# Designing a minibinder for UPF0237 protein ENW53_05135

How can a small protein satisfy the hydrogen-bonding groups of a strand while also fitting against the helix beside it? This site on UPF0237 protein ENW53_05135 poses that problem, mixing polar and nonpolar groups across both surfaces. All structures and effects here are computed predictions, and real binding may differ.

Target sequence: MSAKELAVITVMGRDRPGLVAGISRVLAENEVNIEDISQTILQDMFSMILMVDISSCKVSFEDLDEALQQEGRRLGVKILMQHKKIFDFMHRI

Starting binder: SYRVRIHLENASITKDRAIRVLRESFDDISVSDEPEESDLQVSVYIRPDSETNDLTIYITVKGGNSGEAVYRVMDALEAV

Predicted starting complex, target first:
């Protein structure tokens, strides 16, 4: 039995080849599953949101966050990750 | 299982070329432009938009890591 543990990853920056592949590679290396991807490209601007399942992730949330930030620096984009429980909390009074 | 939907706005690759690239790159991924049943752990269905140059890529992952499946597919498509 395993319950999903969800996180939201937001990516913003200039569009370039390899953005989806680079981010998904980091996720795969840490045994993170992708639930959904939504992306928008407006002229040169890239915006993407990923819903991911970190229940099988082999490193801590903090270490995964650092790995994603490092990949963001390599790709020239800003990557933010938030635990979904934080999103659910933010929608309460 | 995981069902990943990837929308490529104003794609630089056509549906037919994308299917060809993926079929040539992988023997363990089922690739189609029509809904089809497959025994493979990863299936890719590519659909063009009727009014734009957009493509939608549906990746169904019955077993294994969906981050890896997305990586393999998108890495192959970026090589063109």
């Amino acid at each position: 039995m395993s319950a999903k543990e969800l996180a939201v990853i937001t990516v913003m920056g200039r569009d370039r080849p390899g953005l989806v592949a680079g981010i998904s590679r980091v996720l795969a290396e840490n045994e993170v599953n992708i639930e959904d991807i939504s992306q928008t490209i407006l002229q040169d601007m890239f915006s993407m949101i990923l819903m991911v399942d970190i229940s099988s992730c082999k490193v801590s949330f903090e270490d995964l966050d650092e790995a994603l930030q490092q990949e963001g620096r390599r790709l020239g984009v800003k990557i933010l990750m938030q635990h979904k429980k934080i999103f659910d909390f933010m929608h309460r009074i | 299982s995981y069902r990943v939907r990837i929308h490529l706005e104003n794609a630089s690759i056509t549906k037919d070329r994308a299917i060809r690239v993926l079929r040539e790159s992988f023997d363990d991924i089922s690739v189609s432009d029509e809904p089809e049943e497959s025994d493979l752990q990863v299936s890719v269905y590519i659909r063009p938009d009727s009014e734009t140059n957009d493509l939608t890529i549906y990746i169904t992952v019955k077993g294994g890591n969906s981050g890896e499946a997305v990586y393999r597919v998108m890495d192959a498509l970026e090589a063109v």

The binder's first strand runs along target residues Asn33 to Ile41, while its second helix meets the target helix around Val20, Ala21 and Ser24. Each candidate edits the parent sequence, meaning the best binder so far, and is compared with it.

## Glycine 67 to aspartate, methionine 74 to leucine

Binder Gly67 grazes target Ser24, Ala28 and Val32 through Ile34, while Met74 rests on target Val20 and Ala21. What happens with aspartate and leucine?

Computed binding goes down sharply, and no reliable pose emerges. Aspartate may force a charge into a cramped space, though either edit could be responsible.

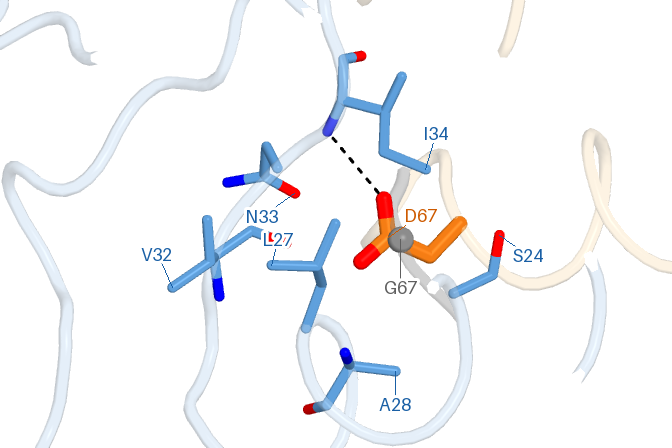
Glycine 67 to aspartate, old residue gray and new orange, with target Ser24, Leu27, Ala28, Val32, Asn33 and Ile34 in blue. Each close-up shows one of several predicted models, with close polar atoms joined by dashes; the text goes by what most predictions agree on, which may be fewer bonds.

## Arginine 5 to tryptophan, glutamate 68 to arginine

Binder Arg5 brushes target Asp36 and Ile37, and Glu68 skims target Ala28. How do these replacements fare?

They send computed binding far down, leaving the binder's placement uncertain. Removing a positive charge near target Asp36 may contribute, but the edits cannot be separated.

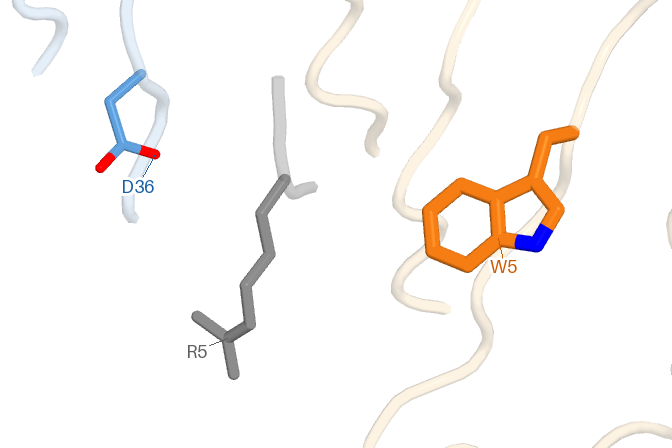
Arginine 5 to tryptophan, overlaid on the parent's pose beside target Asp36.

## Histidine 7 to phenylalanine

Binder His7 only just reaches target Gln39. What does phenylalanine do?

Computed binding goes up, and this becomes the parent sequence. Phe7 forms backbone hydrogen bonds with target Ile37 and Gln39, and binder Arg5 settles against target Asp36, although binder Glu78 loses its bond to target Gly18. Phenylalanine probably favors a strand shape suited to pairing.

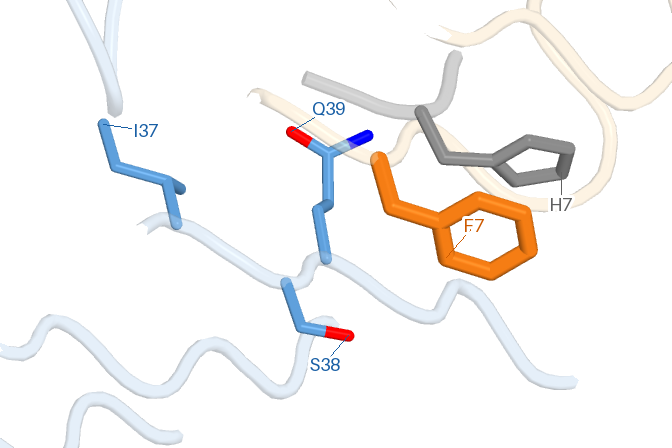
Histidine 7 to phenylalanine, with target Ile37, Ser38 and Gln39.

## Tyrosine 2 to arginine

Binder Tyr2 hydrogen-bonds to target Asn33 and Asp53 and lies against Asn33 and Glu35. How does arginine suit these neighbors?

Computed binding drops steeply, with no dependable pose. Charge attraction apparently cannot replace the fit of tyrosine's ring and hydroxyl.

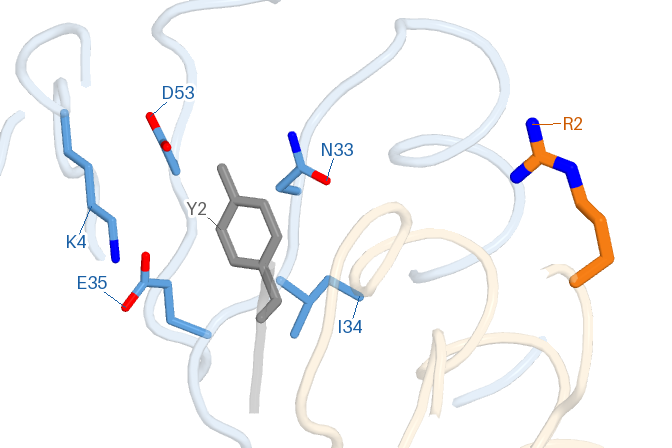
Tyrosine 2 to arginine, overlaid on the parent's pose with target Lys4, Asn33, Ile34, Glu35 and Asp53.

## Leucine 8 to histidine

Binder Leu8 leans on target Gln39. What follows if histidine takes over?

Computed binding goes down a long way. His8 keeps no lasting target contact, and binder Phe7 loses its backbone bond to target Ile37, suggesting that leucine helps seat the strand.

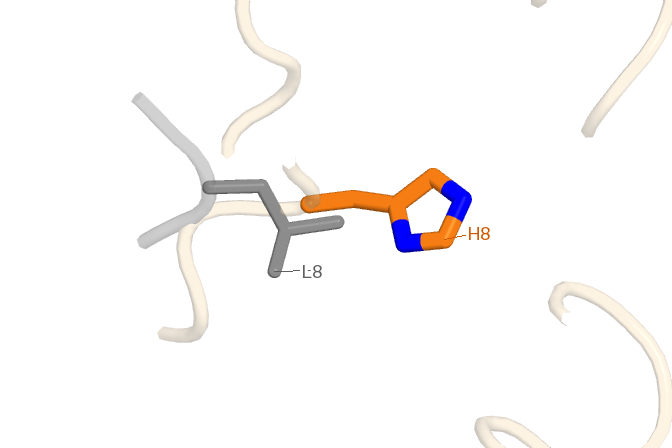
Leucine 8 to histidine, with the parent overlaid on the new pose and no target residue near enough to draw.

## Aspartate 75 to alanine, glutamate 78 to aspartate

Binder Asp75 grazes target Ala21. Binder Glu78 touches target Gly18 and Val20 and hydrogen-bonds to the backbone of Val20 and Ala21. What does shortening both do?

The result is a large fall in computed binding. Ala75 still grazes target Ala21, while Asp78 scarcely reaches target Gly18 and Ala21. Aspartate may be too short to cap the free backbone amides at the start of the target helix, though its effect is not isolated.

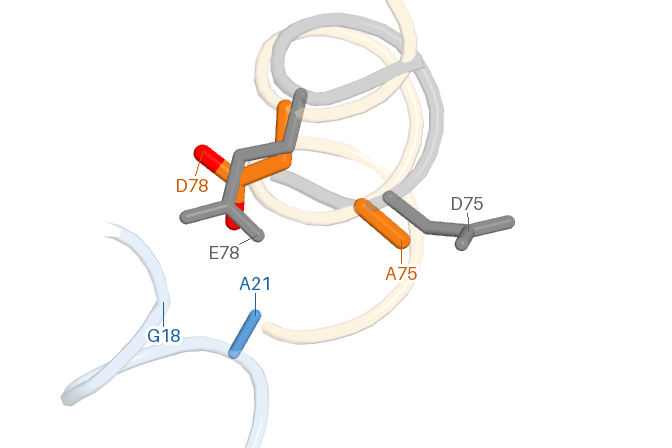
Aspartate 75 to alanine and glutamate 78 to aspartate, parent overlaid on the new pose, with target Gly18 and Ala21.

## Isoleucine 6 to glutamine

Binder Ile6 nestles against target Ile37. How does glutamine compare?

Computed binding goes down heavily, and no trustworthy pose remains. A polar amide likely suits this nonpolar contact poorly.

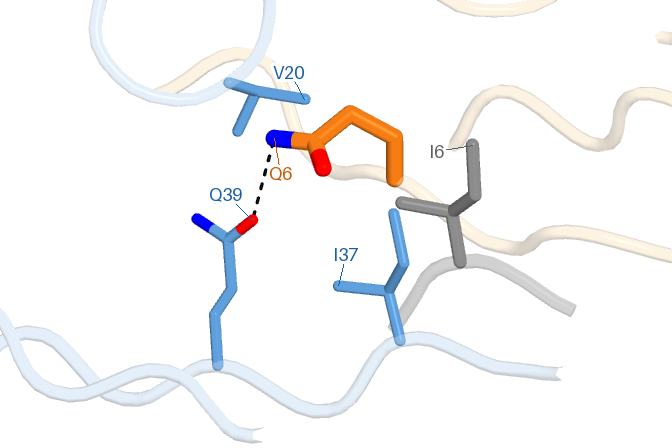
Isoleucine 6 to glutamine, with target Val20, Ile37 and Gln39.

## Asparagine 65 to aspartate, glutamate 68 to phenylalanine

Binder Asn65 hydrogen-bonds to target Asn33 and the Val32 backbone, while Glu68 skims target Ala28. What does this pair of edits bring?

Computed binding goes down. Asp65 bonds to target Asn33 through its backbone but loses the Val32 bond, and Phe68 merely brushes target Ala28. One possible cause is that aspartate's side chain cannot donate a hydrogen bond to a backbone carbonyl.

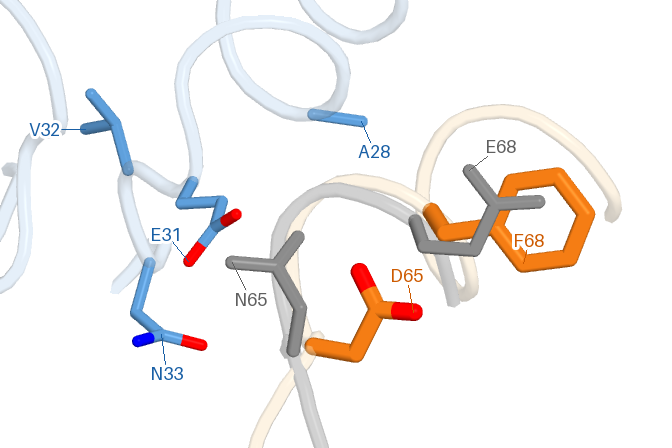
Asparagine 65 to aspartate and glutamate 68 to phenylalanine, with target Ala28, Glu31, Val32 and Asn33.

## Leucine 8 to glutamate

What if binder Leu8, resting on target Gln39, becomes glutamate?

Computed binding falls sharply. Glu8 hardly meets that glutamine, and binder Arg5 loses its salt bridge to target Asp36 and backbone bond to Ile37. Leucine again seems to support neighboring strand contacts.

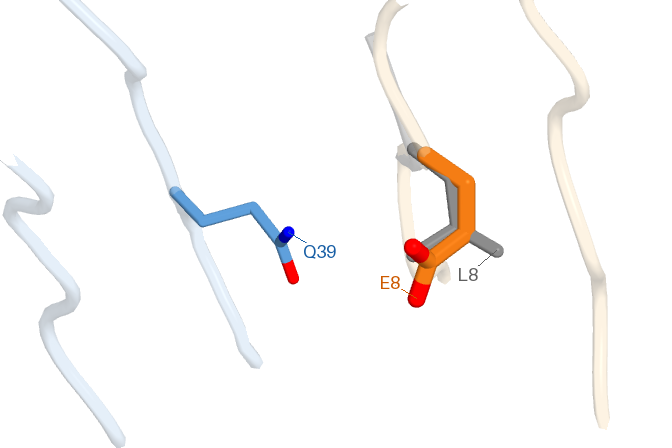
Leucine 8 to glutamate, parent overlaid on the new pose, with target Gln39.

## Leucine 8 to isoleucine, valine 70 to glutamate

Binder Leu8 meets target Gln39, and Val70 sits against target Ser24 and Ile34. How do isoleucine and glutamate fare?

Together they take computed binding far down, with no reliable pose. Burying a charge beside target Ile34 is a plausible cause, but the leucine edit may also matter.

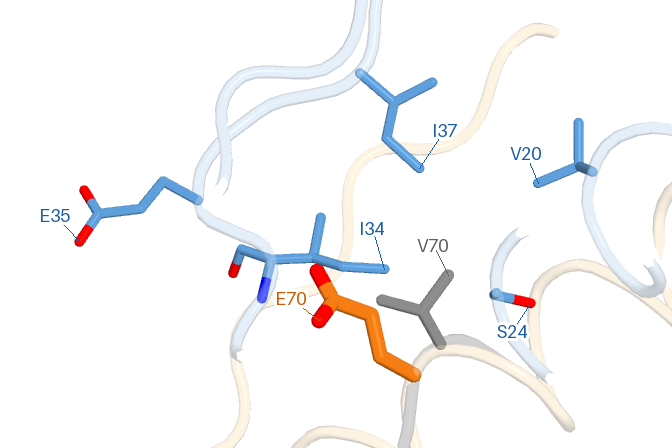
Valine 70 to glutamate, overlaid on the parent's pose with target Val20, Ser24, Ile34, Glu35 and Ile37.

## Phenylalanine 7 to isoleucine

Binder Phe7 pairs its backbone with target Ile37 and Gln39. What changes with isoleucine?

Computed binding goes down. Ile7 bonds only to target Gln39, and binder Arg5 loses its hold on target Asp36 and Ile37. Isoleucine generally favors strands, so that tendency alone seems insufficient.

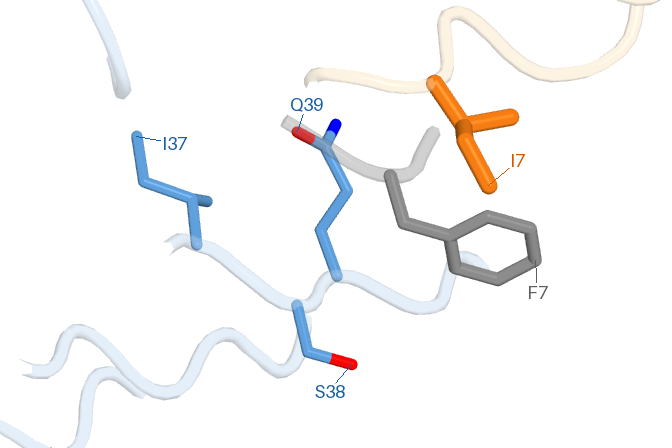
Phenylalanine 7 to isoleucine, with target Ile37, Ser38 and Gln39.

## Phenylalanine 7 to arginine

How does arginine serve where binder Phe7 pairs with target Ile37 and Gln39?

It brings computed binding down. The backbone bonds persist, so pairing does not explain the loss; the phenyl ring itself may matter.

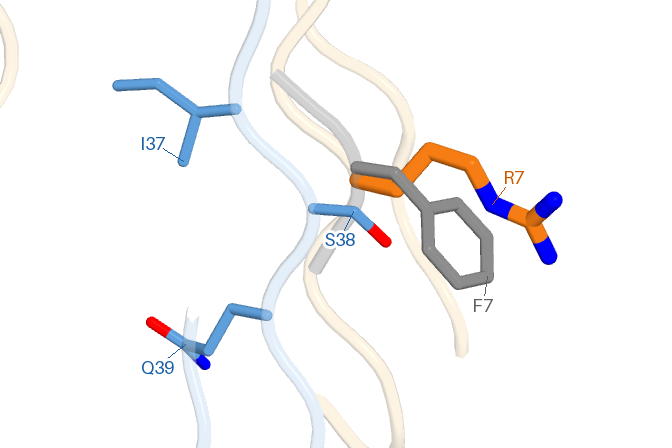
Phenylalanine 7 to arginine, with target Ile37, Ser38 and Gln39.

## Serine 66 to alanine

Binder Ser66 hydrogen-bonds to target Asn33 and the Ile34 backbone. What comes of removing its hydroxyl?

Computed binding goes down greatly. Ala66 only grazes target Asn33, binder Asn65 loses its bond to that residue, and binder Tyr2 lets go of target Asp53. The hydroxyl probably organizes this polar network.

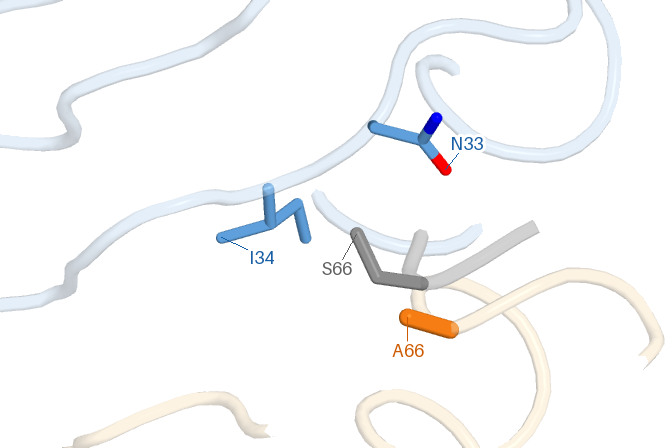
Serine 66 to alanine, with target Asn33 and Ile34.

## Glutamate 68 to methionine

Binder Glu68 lightly touches target Ala28. What does methionine offer?

Computed binding stays about level, and the edit is not kept. Met68 fits against target Ala28, but this contact appears to add little.

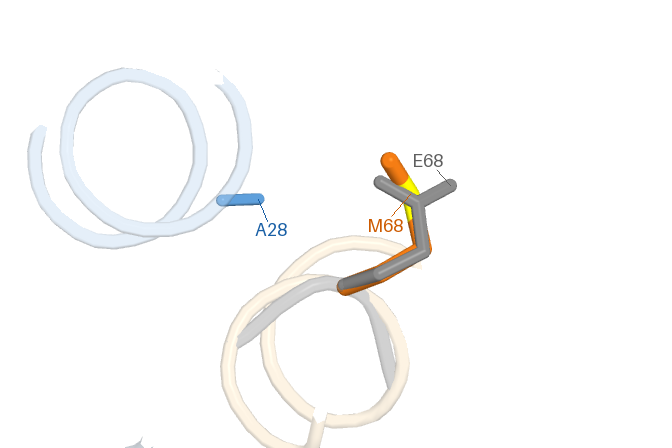
Glutamate 68 to methionine, with target Ala28.

## Glycine 67 to alanine, methionine 74 to phenylalanine

Binder Gly67 grazes target Ser24, Ala28 and Val32 through Ile34, while Met74 now rests on target Val20. What happens with alanine and phenylalanine?

Computed binding goes up, and both edits join Phe7 in the parent sequence. Ala67 tucks against target Leu27, Ala28 and Ile34, and Phe74 covers target Val20 and Ala21. Fuller nonpolar packing is the likely reason, though neither edit can be credited alone.

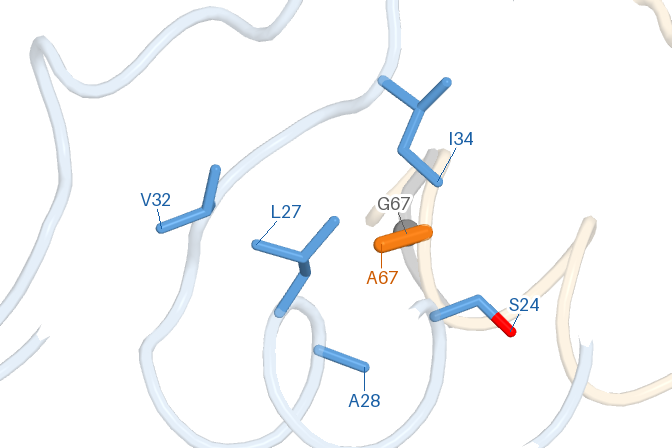
Glycine 67 to alanine, with target Ser24, Leu27, Ala28, Val32 and Ile34.

## Glutamate 68 to leucine

Binder Glu68 still skims target Ala28. How does leucine compare?

Computed binding drops steeply. Leu68 makes the same faint contact, while binder Glu9 and Glu78 lose bonds to target Thr40 and Ala21, respectively. Local contacts do not explain why methionine is tolerated in the earlier parent and leucine is so costly here.

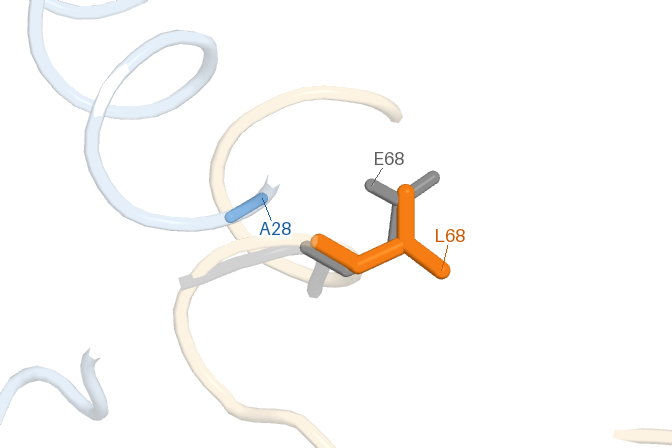
Glutamate 68 to leucine, with target Ala28.

## Tyrosine 2 to arginine, glutamate 51 to lysine

Binder Tyr2 engages target Asn33, Glu35 and Asp53, whereas binder Glu51 has no lasting target contact. What do positive charges do here?

Computed binding goes far down. Arg2 retains only a hydrogen bond to target Asn33, and Lys51 finds no steady partner. Losing tyrosine is the probable cause, since that edit alone is also costly.

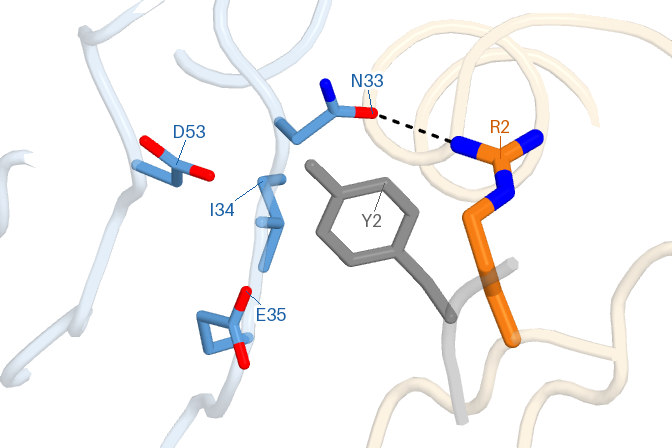
Tyrosine 2 to arginine, with target Asn33, Ile34, Glu35 and Asp53.

## Leucine 40 to lysine

Binder Leu40 occupies a loop and makes no persistent target contact. What follows from lysine?

Computed binding is essentially unchanged, presumably because Lys40 also stays off the interface. The parent sequence is retained.

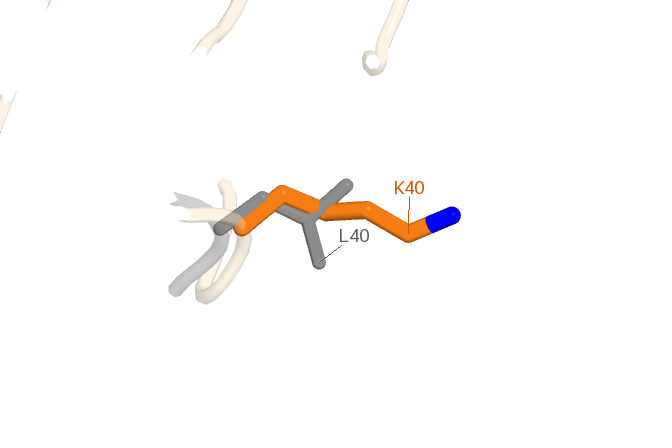
Leucine 40 to lysine, with no target residue near enough to draw.

## What this target wants

The best design combines histidine 7 to phenylalanine, glycine 67 to alanine and methionine 74 to phenylalanine. Its computed binding is far above the starting binder's.

Final sequence: SYRVRIFLENASITKDRAIRVLRESFDDISVSDEPEESDLQVSVYIRPDSETNDLTIYITVKGGNSAEAVYRVFDALEAV

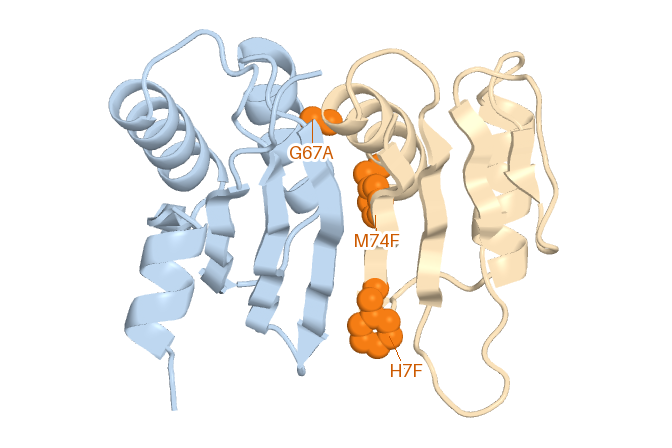
The final complex, target pale blue and binder pale orange, with side chains that differ from the start as orange spheres.

The predictions favor a binder strand that pairs with the backbone of target Ile37 and Gln39. Along it they prefer tyrosine at 2 for packing and hydrogen bonding, nonpolar isoleucine at 6, phenylalanine at 7 and leucine at 8, with Arg5 bridging to target Asp36.

Around target Asn33, they favor the hydrogen-bond donors of binder Asn65 and Ser66. On the binder helix they favor a nonpolar face of small Ala67, Val70 and aromatic Phe74, alongside Tyr71, with Glu78 long enough to cap the target helix. Several of these preferences rest on paired edits.

The predictions argue against charges on that nonpolar face, polar replacements at binder positions 6 and 8, and trimming side chains that hydrogen-bond to the target backbone. No candidate with an edit at binder position 40, 51 or 68 brings a computed gain.